Antibody Fv substitutions against YlqD

The starting antibody Fv covered a surface of YlqD, a protein from Cyanobacteriota, made up of a glutamine-rich helix, adjacent strands bearing both hydrophobic and charged side chains, and a short helix near the C-terminus. The structures here were modeled rather than measured, so every effect on binding is a prediction.

Target sequence (possibly one domain of the protein): MDYVSSSLMLKRPVTVKAIVTTRWKEEVQVQLQGQIQQLDEQMQQIDMQGQRTIEEIQKKGASNPQIDNIKSQVNQKKSELLNKKNQLLQQLQQVQLLELDQEVVQAQMESFFRIEKGDNLVRKLNVEVVLRDGVVEEIRGEL

Starting Fv: VH: QVQLQQSGPGLVKPSGTLSLTCAVSGASVSGVFVWSWVRQSPGRGLEWIGGIAFGGSIAYSPSLKSRVTMSVDQPKNQFSLHLTSVTAADTAVYYCARQQSSRTYWGQGTLVTVSS VL: DIQLTQSPSSLSVSVGDRVTITCRASQAFGKSLAWYQQKPGKAPKLLLYAADKLESGVPSRFSGSGSGTDFTLTISSLQPEDFATYYCQHGDFRLFFGGGTKVEIK

Co-folded model of the target and the binder:
């Protein structure tokens, strides 16, 4: 009567990579452009709110220093949003310059794996999944 | 042209915290690269400490995981290393790095000495 | 962890010599291997990537070959500026380094 040796289920890190394709670049660019559009809309809202506030306090006889203070607050808020937008534009440029067929690290996930007597635990802890347009193209390492 | 400029103190007392910062120019620190720290000592050679991937995933060396923290300061376009409870064994040259497809581009290096 | 074993650990050579350095991996990973040159007091400098592709600005006397577990860096005719320590490296997120090969003047 032969029994299988006892085994243990463990967790391991799994590196998820994406292959740089034309479709991958387009999808990342659309996401970044959407974030830029949101920032542009927020800056428009800040301009509109600042103008309404200035018009209200002008009706109440506000001084030039009071108006200048509101303009300064508006400009400071917009400057923060412009800095974020410039970083997103720089990310867009980085994506546009990537060579096709390179691999980009996207995430780290966890998986379960089985270990038993005779296995090499260290080799089983170095697993990668490579995606092409969301589809697993390759699994690397000792499963 | 992407450039990495390191800063931080070169002398740390035992049991203290090692803190280093890497300023990035020519690329966004939140972009598609991996941003990492590597150290080098005469006894251990080159040793990976940890990295921050696109999308914010962070991985640390298992041997250092309990003592290490890495972070990103997106407004300043910088990333940082903190290593707690240091001993003489942590004396090394520390490099920040940009990684792309198994290519590593290194900062200038910072010698950090742990000495009482 | 993937182990990278470099051979030899050091070389004593003359200007004009052909230099060969090997890097052996504990498990196969295709051609995802890079080579670096490091001079005393300086950061490592990328020479080759993807086993055999030359980084921009690196002299053509440097070449690489291999795939799987066995990789080679070759300097076809050593120049005075090539005396340095050379490292191999694998990985895109977690990094694995060889122990280095010191190339010294004879």

Heavy- and light-chain residues carry the prefixes H: and L:, and residues without a prefix belong to the target. Numbering is sequential along each chain and follows no antibody scheme. Each variant was built on and compared with the template, the best design up to that point.

1. L:p.Asp92Gln was computed to be strongly unfavorable. In the template, L:Asp92 of CDR-L3 lay against Lys17 on a target strand and formed a salt bridge with it, despite the like charge of Glu103 nearby. The variant could not be placed on the target with confidence. Glutamine is longer and neutral, which suggested that a short acidic side chain at Lys17 was worth more than relief from repulsion.

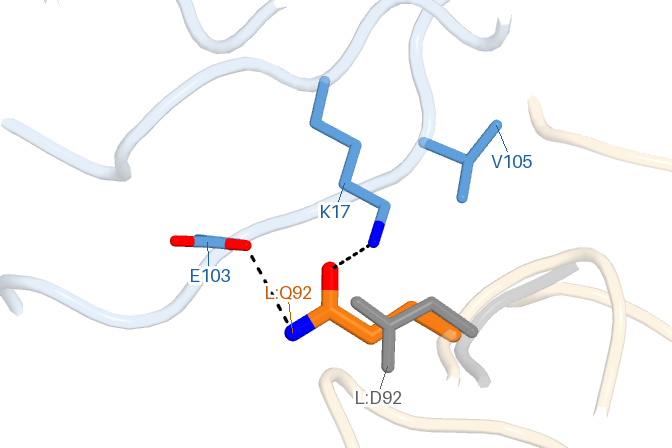
L:p.Asp92Gln beside Lys17, Glu103 and Val105, with the old side chain in gray, the new one in orange and target residues in blue. In every panel, a dashed line is a polar contact in that particular model; the text follows the consensus of the predictions, so the two can differ.

2. The pair H:p.Val32Leu/L:p.Asp92Glu was also computed to be highly unfavorable. H:Val32 in CDR-H1 had packed against Leu98, and L:Asp92 had paired with Lys17, but the variant gave no reliable binding mode. Both substitutions kept the original chemistry while adding a carbon. One or both sites may have been sensitive to length, though the two effects could not be separated.

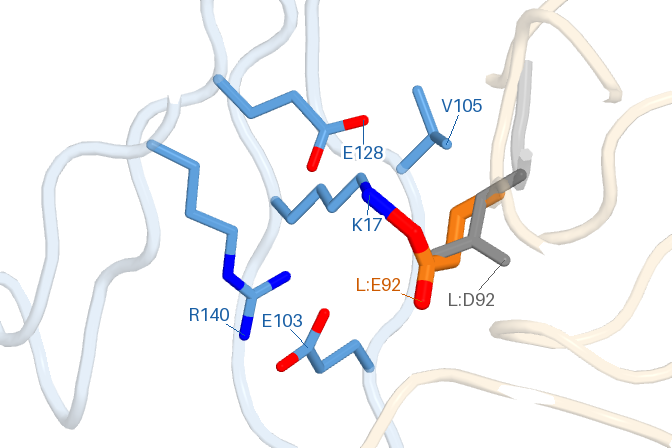
L:p.Asp92Glu with Lys17, Glu103, Val105, Glu128 and Arg140.

3. For H:p.Ser28Pro, the computed effect was unfavorable. The backbone of H:Ser28 in CDR-H1 had hydrogen-bonded to Gln90 and Gln94 on the glutamine-rich helix, whereas proline only rested against Gln90. Proline lacks an amide hydrogen and restricts the loop's shape, so it was probably a poor partner for this row of polar side chains.

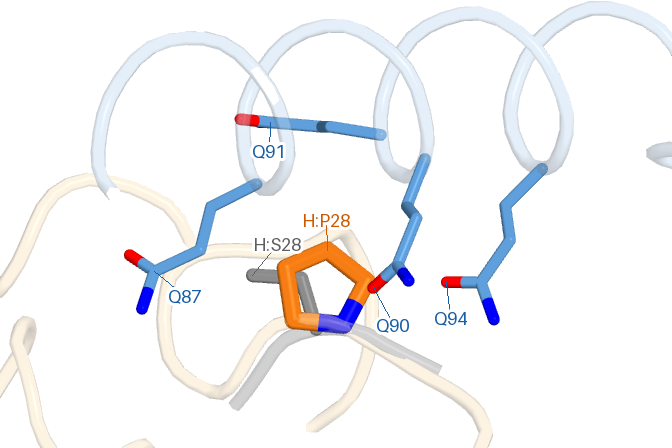
H:p.Ser28Pro facing Gln87, Gln90, Gln91 and Gln94.

4. H:p.Ala27Asn was computed to be unfavorable by a wide margin. The methyl group of H:Ala27, also in CDR-H1, had packed against Gln94, but asparagine only grazed that residue. A larger polar group may have fitted poorly where the loop approached the helix, although this small contact change did not fully account for so large a penalty.

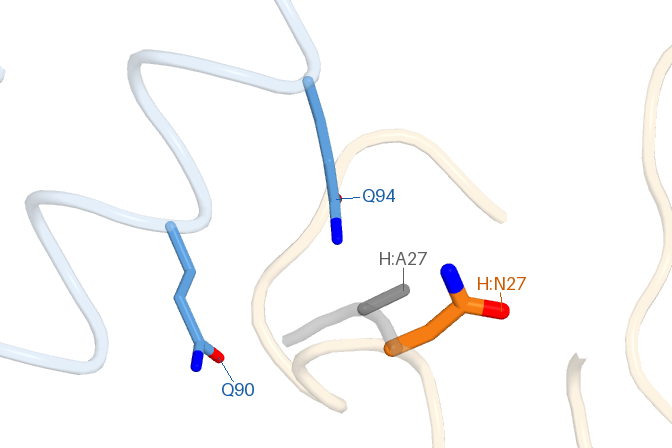
H:p.Ala27Asn near Gln90 and Gln94.

5. L:p.Gln27Leu was computed to be favorable and became the template. L:Gln27 in CDR-L1 had leaned on Arg123 of the short helix. Leucine kept that contact and added packing against Asn126 in the following loop. The stem of an arginine side chain is nonpolar, and a branched hydrocarbon plausibly covered this patch better than an amide had.

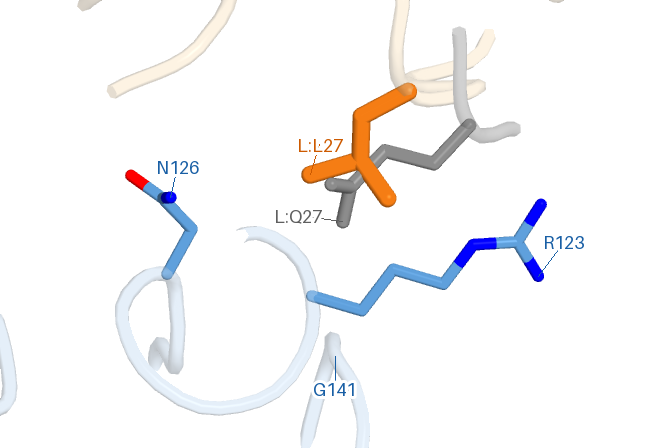
L:p.Gln27Leu with Arg123, Asn126 and Gly141.

6. With H:p.Phe54Trp, the computed change was favorable, and the substitution was carried forward. H:Phe54 in CDR-H2 had packed against Trp24, while tryptophan reached both Trp24 and Val28, a helical turn away. The larger ring system likely buried more of this hydrophobic patch without giving up the aromatic contact.

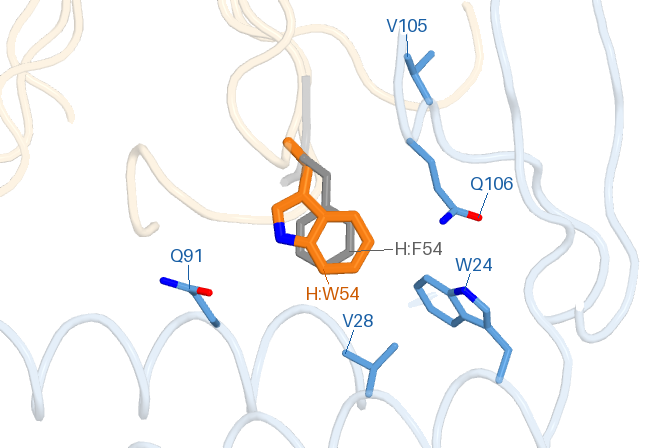
H:p.Phe54Trp with Trp24, Val28, Gln91, Val105 and Gln106.

7. L:p.Phe93Leu was computed to be about neutral, so the template kept phenylalanine. L:Phe93 in CDR-L3 had contacted Thr15, Val105 and Gln108 across the strands. Leucine held on to Val105 and Gln108 but lost Thr15, and H:Ser57 gained packing against Gln108. An aliphatic side chain apparently served about as well here as an aromatic one.

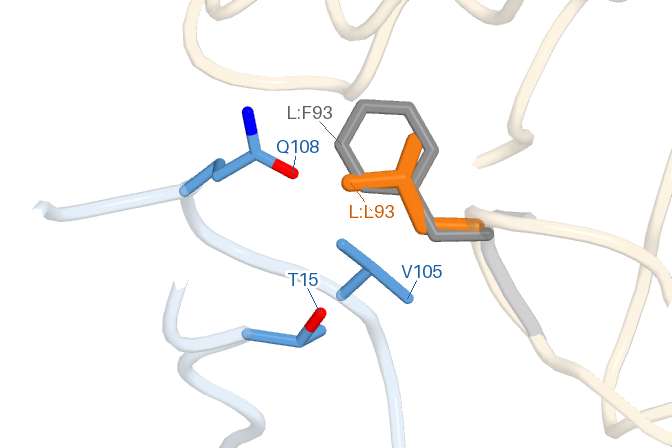
L:p.Phe93Leu over Thr15, Val105 and Gln108.

8. Together, H:p.Arg103Tyr/L:p.Phe96Arg were computed to be very unfavorable. Both original residues had been at the fringe of contact, H:Arg103 of CDR-H3 near Glu99 and Gln102, and L:Phe96 of CDR-L3 near Asn126. No dependable complex emerged for the variant. Removing a positive charge near Glu99 or disturbing the packing between the Fv's loops could have been responsible, but neither substitution could be singled out.

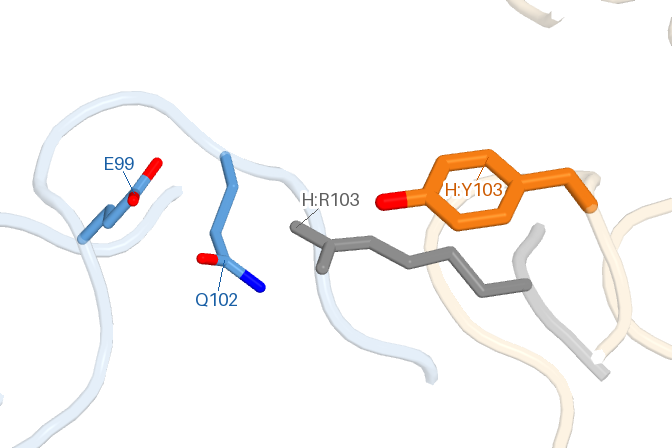
H:p.Arg103Tyr near Glu99 and Gln102.

9. On its own, H:p.Arg103Met was computed to be strongly unfavorable. Arginine had only brushed Glu99 and Gln102, and methionine made no lasting contact with the target. Farther away, H:Ser28 lost its packing against Gln87 and Gln91 and its hydrogen bond to Gln91. Since methionine, like tyrosine, is uncharged, attraction to Glu99 may have mattered more than the marginal contact implied.

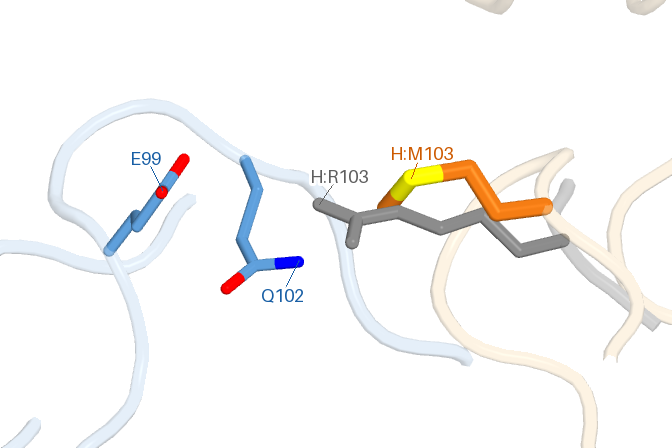
H:p.Arg103Met near Glu99 and Gln102.

10. H:p.Gln100Val/L:p.Phe29Tyr was computed to be favorable, and both substitutions entered the template. At H:100 in CDR-H3, valine only skimmed Leu98 and Gln102, as glutamine had. L:Phe29 in CDR-L1 had made no persistent target contact, whereas tyrosine hydrogen-bonded to the backbone of Asn126 and Gly141 and packed against Glu128 and Arg140. Elsewhere, H:Ser28 gained a hydrogen bond to Gln87, L:Ser32 gained one to Lys17, and H:Val32 met Trp24. A hydroxyl able to reach exposed backbone offered a plausible explanation, but neither substitution was tested alone.

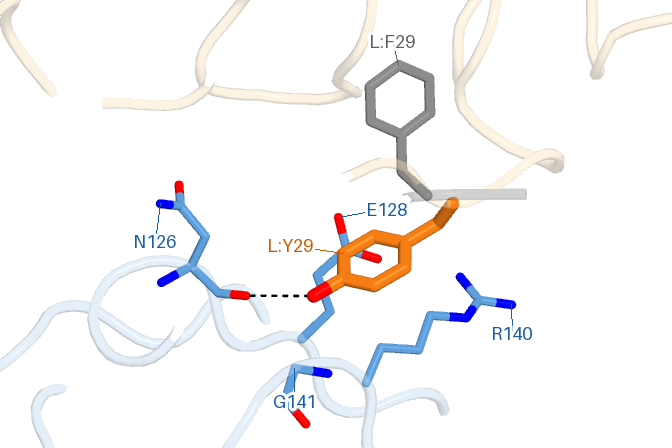
L:p.Phe29Tyr among Asn126, Glu128, Arg140 and Gly141.

11. The computed effect of H:p.Ser57Leu was unfavorable. H:Ser57 in CDR-H2 had packed against Ala107 and hydrogen-bonded to the backbone of Gln108, and leucine preserved only the packing. New contacts appeared between H:Ala53 and Val105, H:Gln74 and Gln87, and L:Lys31 and the Asp101 backbone. These apparently did not make up for losing a small hydroxyl-bearing side chain next to the strand.

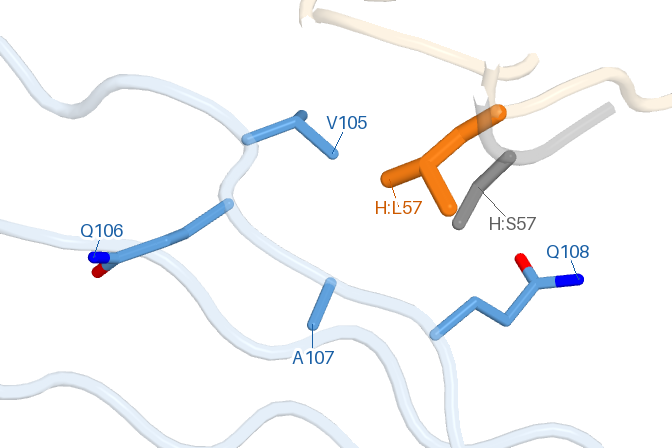
H:p.Ser57Leu along Val105, Gln106, Ala107 and Gln108.

12. H:p.Ser57Arg/L:p.Tyr29Leu was computed to be heavily unfavorable. In the template, H:Ser57 had bonded to the backbone of Gln108, and L:Tyr29 to that of Asn126 and Gly141. The variant's position on the target was left uncertain. Arginine is much longer than serine, and leucine has no hydroxyl, so either substitution could have removed an anchor to the target backbone.

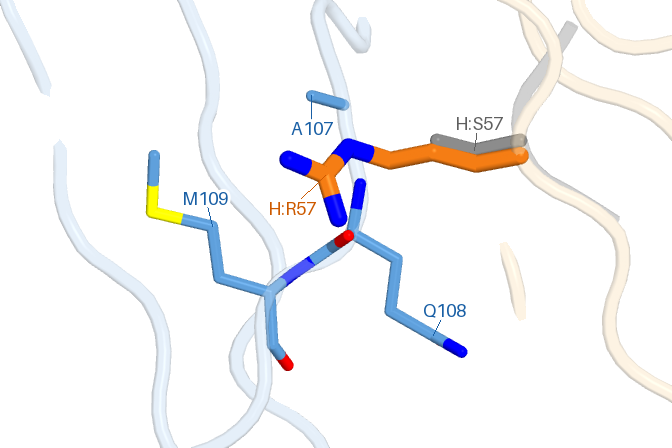
H:p.Ser57Arg, laid onto the template's pose, with Ala107, Gln108 and Met109.

13. A large unfavorable effect was computed for H:p.Ser57Pro. Proline packed against Ala107 and Gln108 but lacked serine's hydrogen bond to the Gln108 backbone. The backbone of H:Ile58 picked up a bond to Gln108, and H:Ala53 met Val105. However, the contacts of H:Ser28 with Gln87 and L:Tyr29 with Gly141 lost their hydrogen bonds, and L:Leu27 came away from Asn126. Losses on both chains suggested that a stiffer CDR-H2 had shifted how the whole Fv sat.

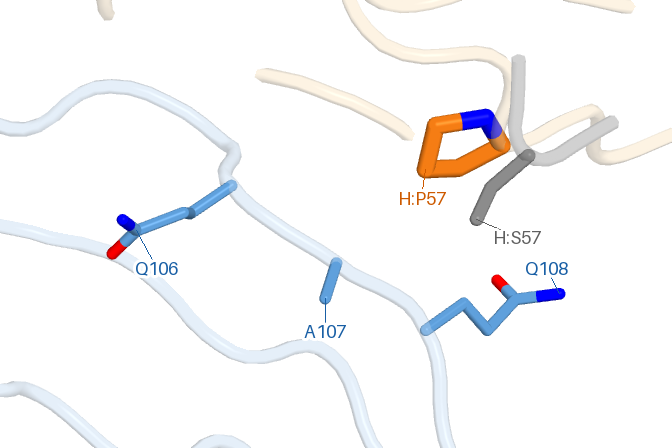
H:p.Ser57Pro beside Gln106, Ala107 and Gln108.

14. L:p.Asp92Trp was computed to be markedly unfavorable. Aspartate had still formed its salt bridge with Lys17, with both Glu103 and Glu128 close by, and tryptophan left the model without a trustworthy pose. A bulky neutral ring could not supply that pairing. Taken with the glutamine and glutamate variants, this pointed to a site that preferred a compact carboxylate.

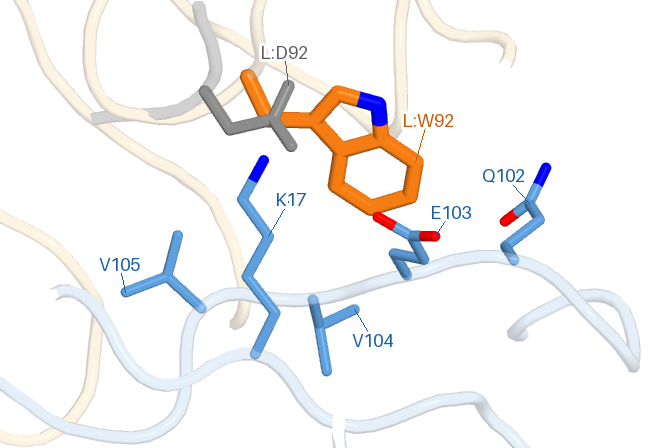
L:p.Asp92Trp with Lys17, Gln102, Glu103, Val104 and Val105.

15. For H:p.Ala27His/H:p.Ala59Asn, the computed outcome was unfavorable. Histidine kept alanine's packing against Gln94 and added a hydrogen bond to it. In CDR-H2, H:Ala59 had hardly reached Gln108, whereas asparagine packed against it and hydrogen-bonded to it. The H:Ser30 backbone also gained a bond to Gln91, but H:Ser28 lost its bonds to Gln87 and Gln91, and H:Ser57 lost its packing against Ala107. The larger side chains may have gained their contacts at their neighbors' expense, although the share of each was unknown.

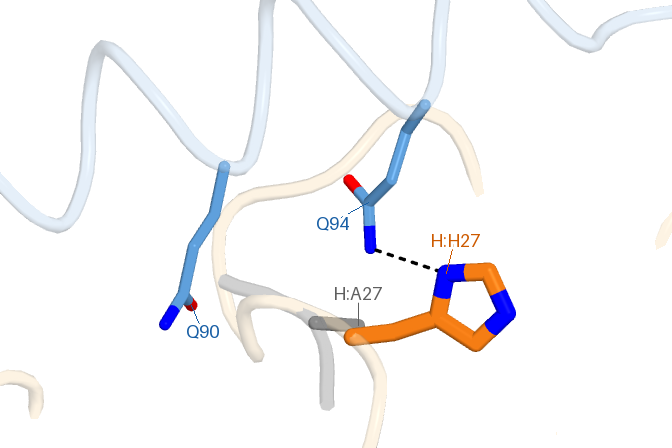
H:p.Ala27His facing Gln90 and Gln94.

16. H:p.Gly31Asn/L:p.Lys31Glu was computed to be sharply unfavorable. H:Gly31 in CDR-H1 had made only glancing contact with Gln91 and Gln94, and asparagine packed against both. L:Lys31 in CDR-L1 had lain at the margin of Asp101, Glu103 and Arg140, while glutamate held no stable contact. L:Tyr29 gained packing against Asn126 but lost the bond to its backbone, H:Ser28 lost its bond to Gln87, and H:Val32 left Val104. Charge reversal beside acidic residues and the loss of glycine's flexibility were both possible causes.

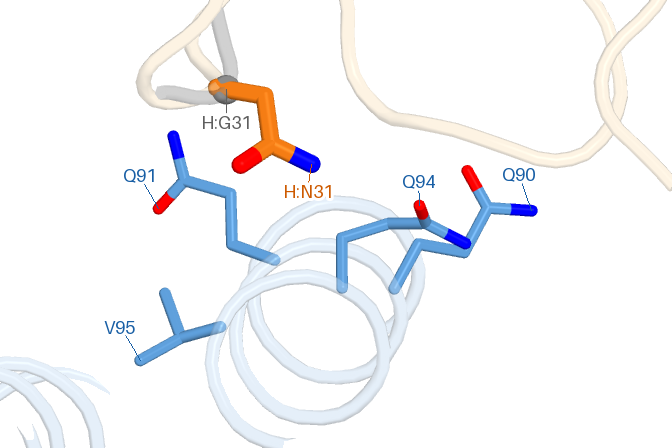
H:p.Gly31Asn with Gln90, Gln91, Gln94 and Val95.

The best design overall was variant 10, which carried H:p.Phe54Trp/H:p.Gln100Val/L:p.Gln27Leu/L:p.Phe29Tyr. It was computed to be far more favorable than the starting Fv, and its interface was modeled with confidence.

Final Fv: VH: QVQLQQSGPGLVKPSGTLSLTCAVSGASVSGVFVWSWVRQSPGRGLEWIGGIAWGGSIAYSPSLKSRVTMSVDQPKNQFSLHLTSVTAADTAVYYCARQVSSRTYWGQGTLVTVSS VL: DIQLTQSPSSLSVSVGDRVTITCRASLAYGKSLAWYQQKPGKAPKLLLYAADKLESGVPSRFSGSGSGTDFTLTISSLQPEDFATYYCQHGDFRLFFGGGTKVEIK

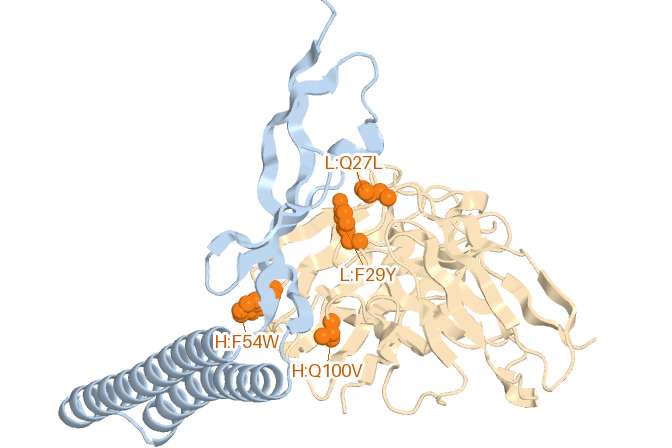
The final complex, with the target in pale blue, the Fv in pale orange and the side chains that differ from the start as orange spheres.

The predictions favored hydrophobic side chains where the target offered nonpolar surface: tryptophan at H:54 over Trp24 and Val28, leucine at L:27 against Arg123 and Asn126, and either phenylalanine or leucine at L:93 over Val105. Toward the glutamine-rich helix they favored small residues, with H:Ala27 against Gln94 and H:Ser28 bonding to Gln87 and Gln91. Exposed target backbone was met by hydroxyls, from H:Ser57 at Gln108 and from L:Tyr29 at Asn126 and Gly141, although the tyrosine's gain was seen only alongside H:Val100. The preferred charges were L:Asp92 opposite Lys17 and H:Arg103, which formed a salt bridge with Glu99 in the final model.

The predictions argued against neutralizing either of those charges, placing proline at H:28 or H:57, and enlarging H:Ala27 or H:Ser57. Added contacts were expected to help only when these polar anchors stayed in place.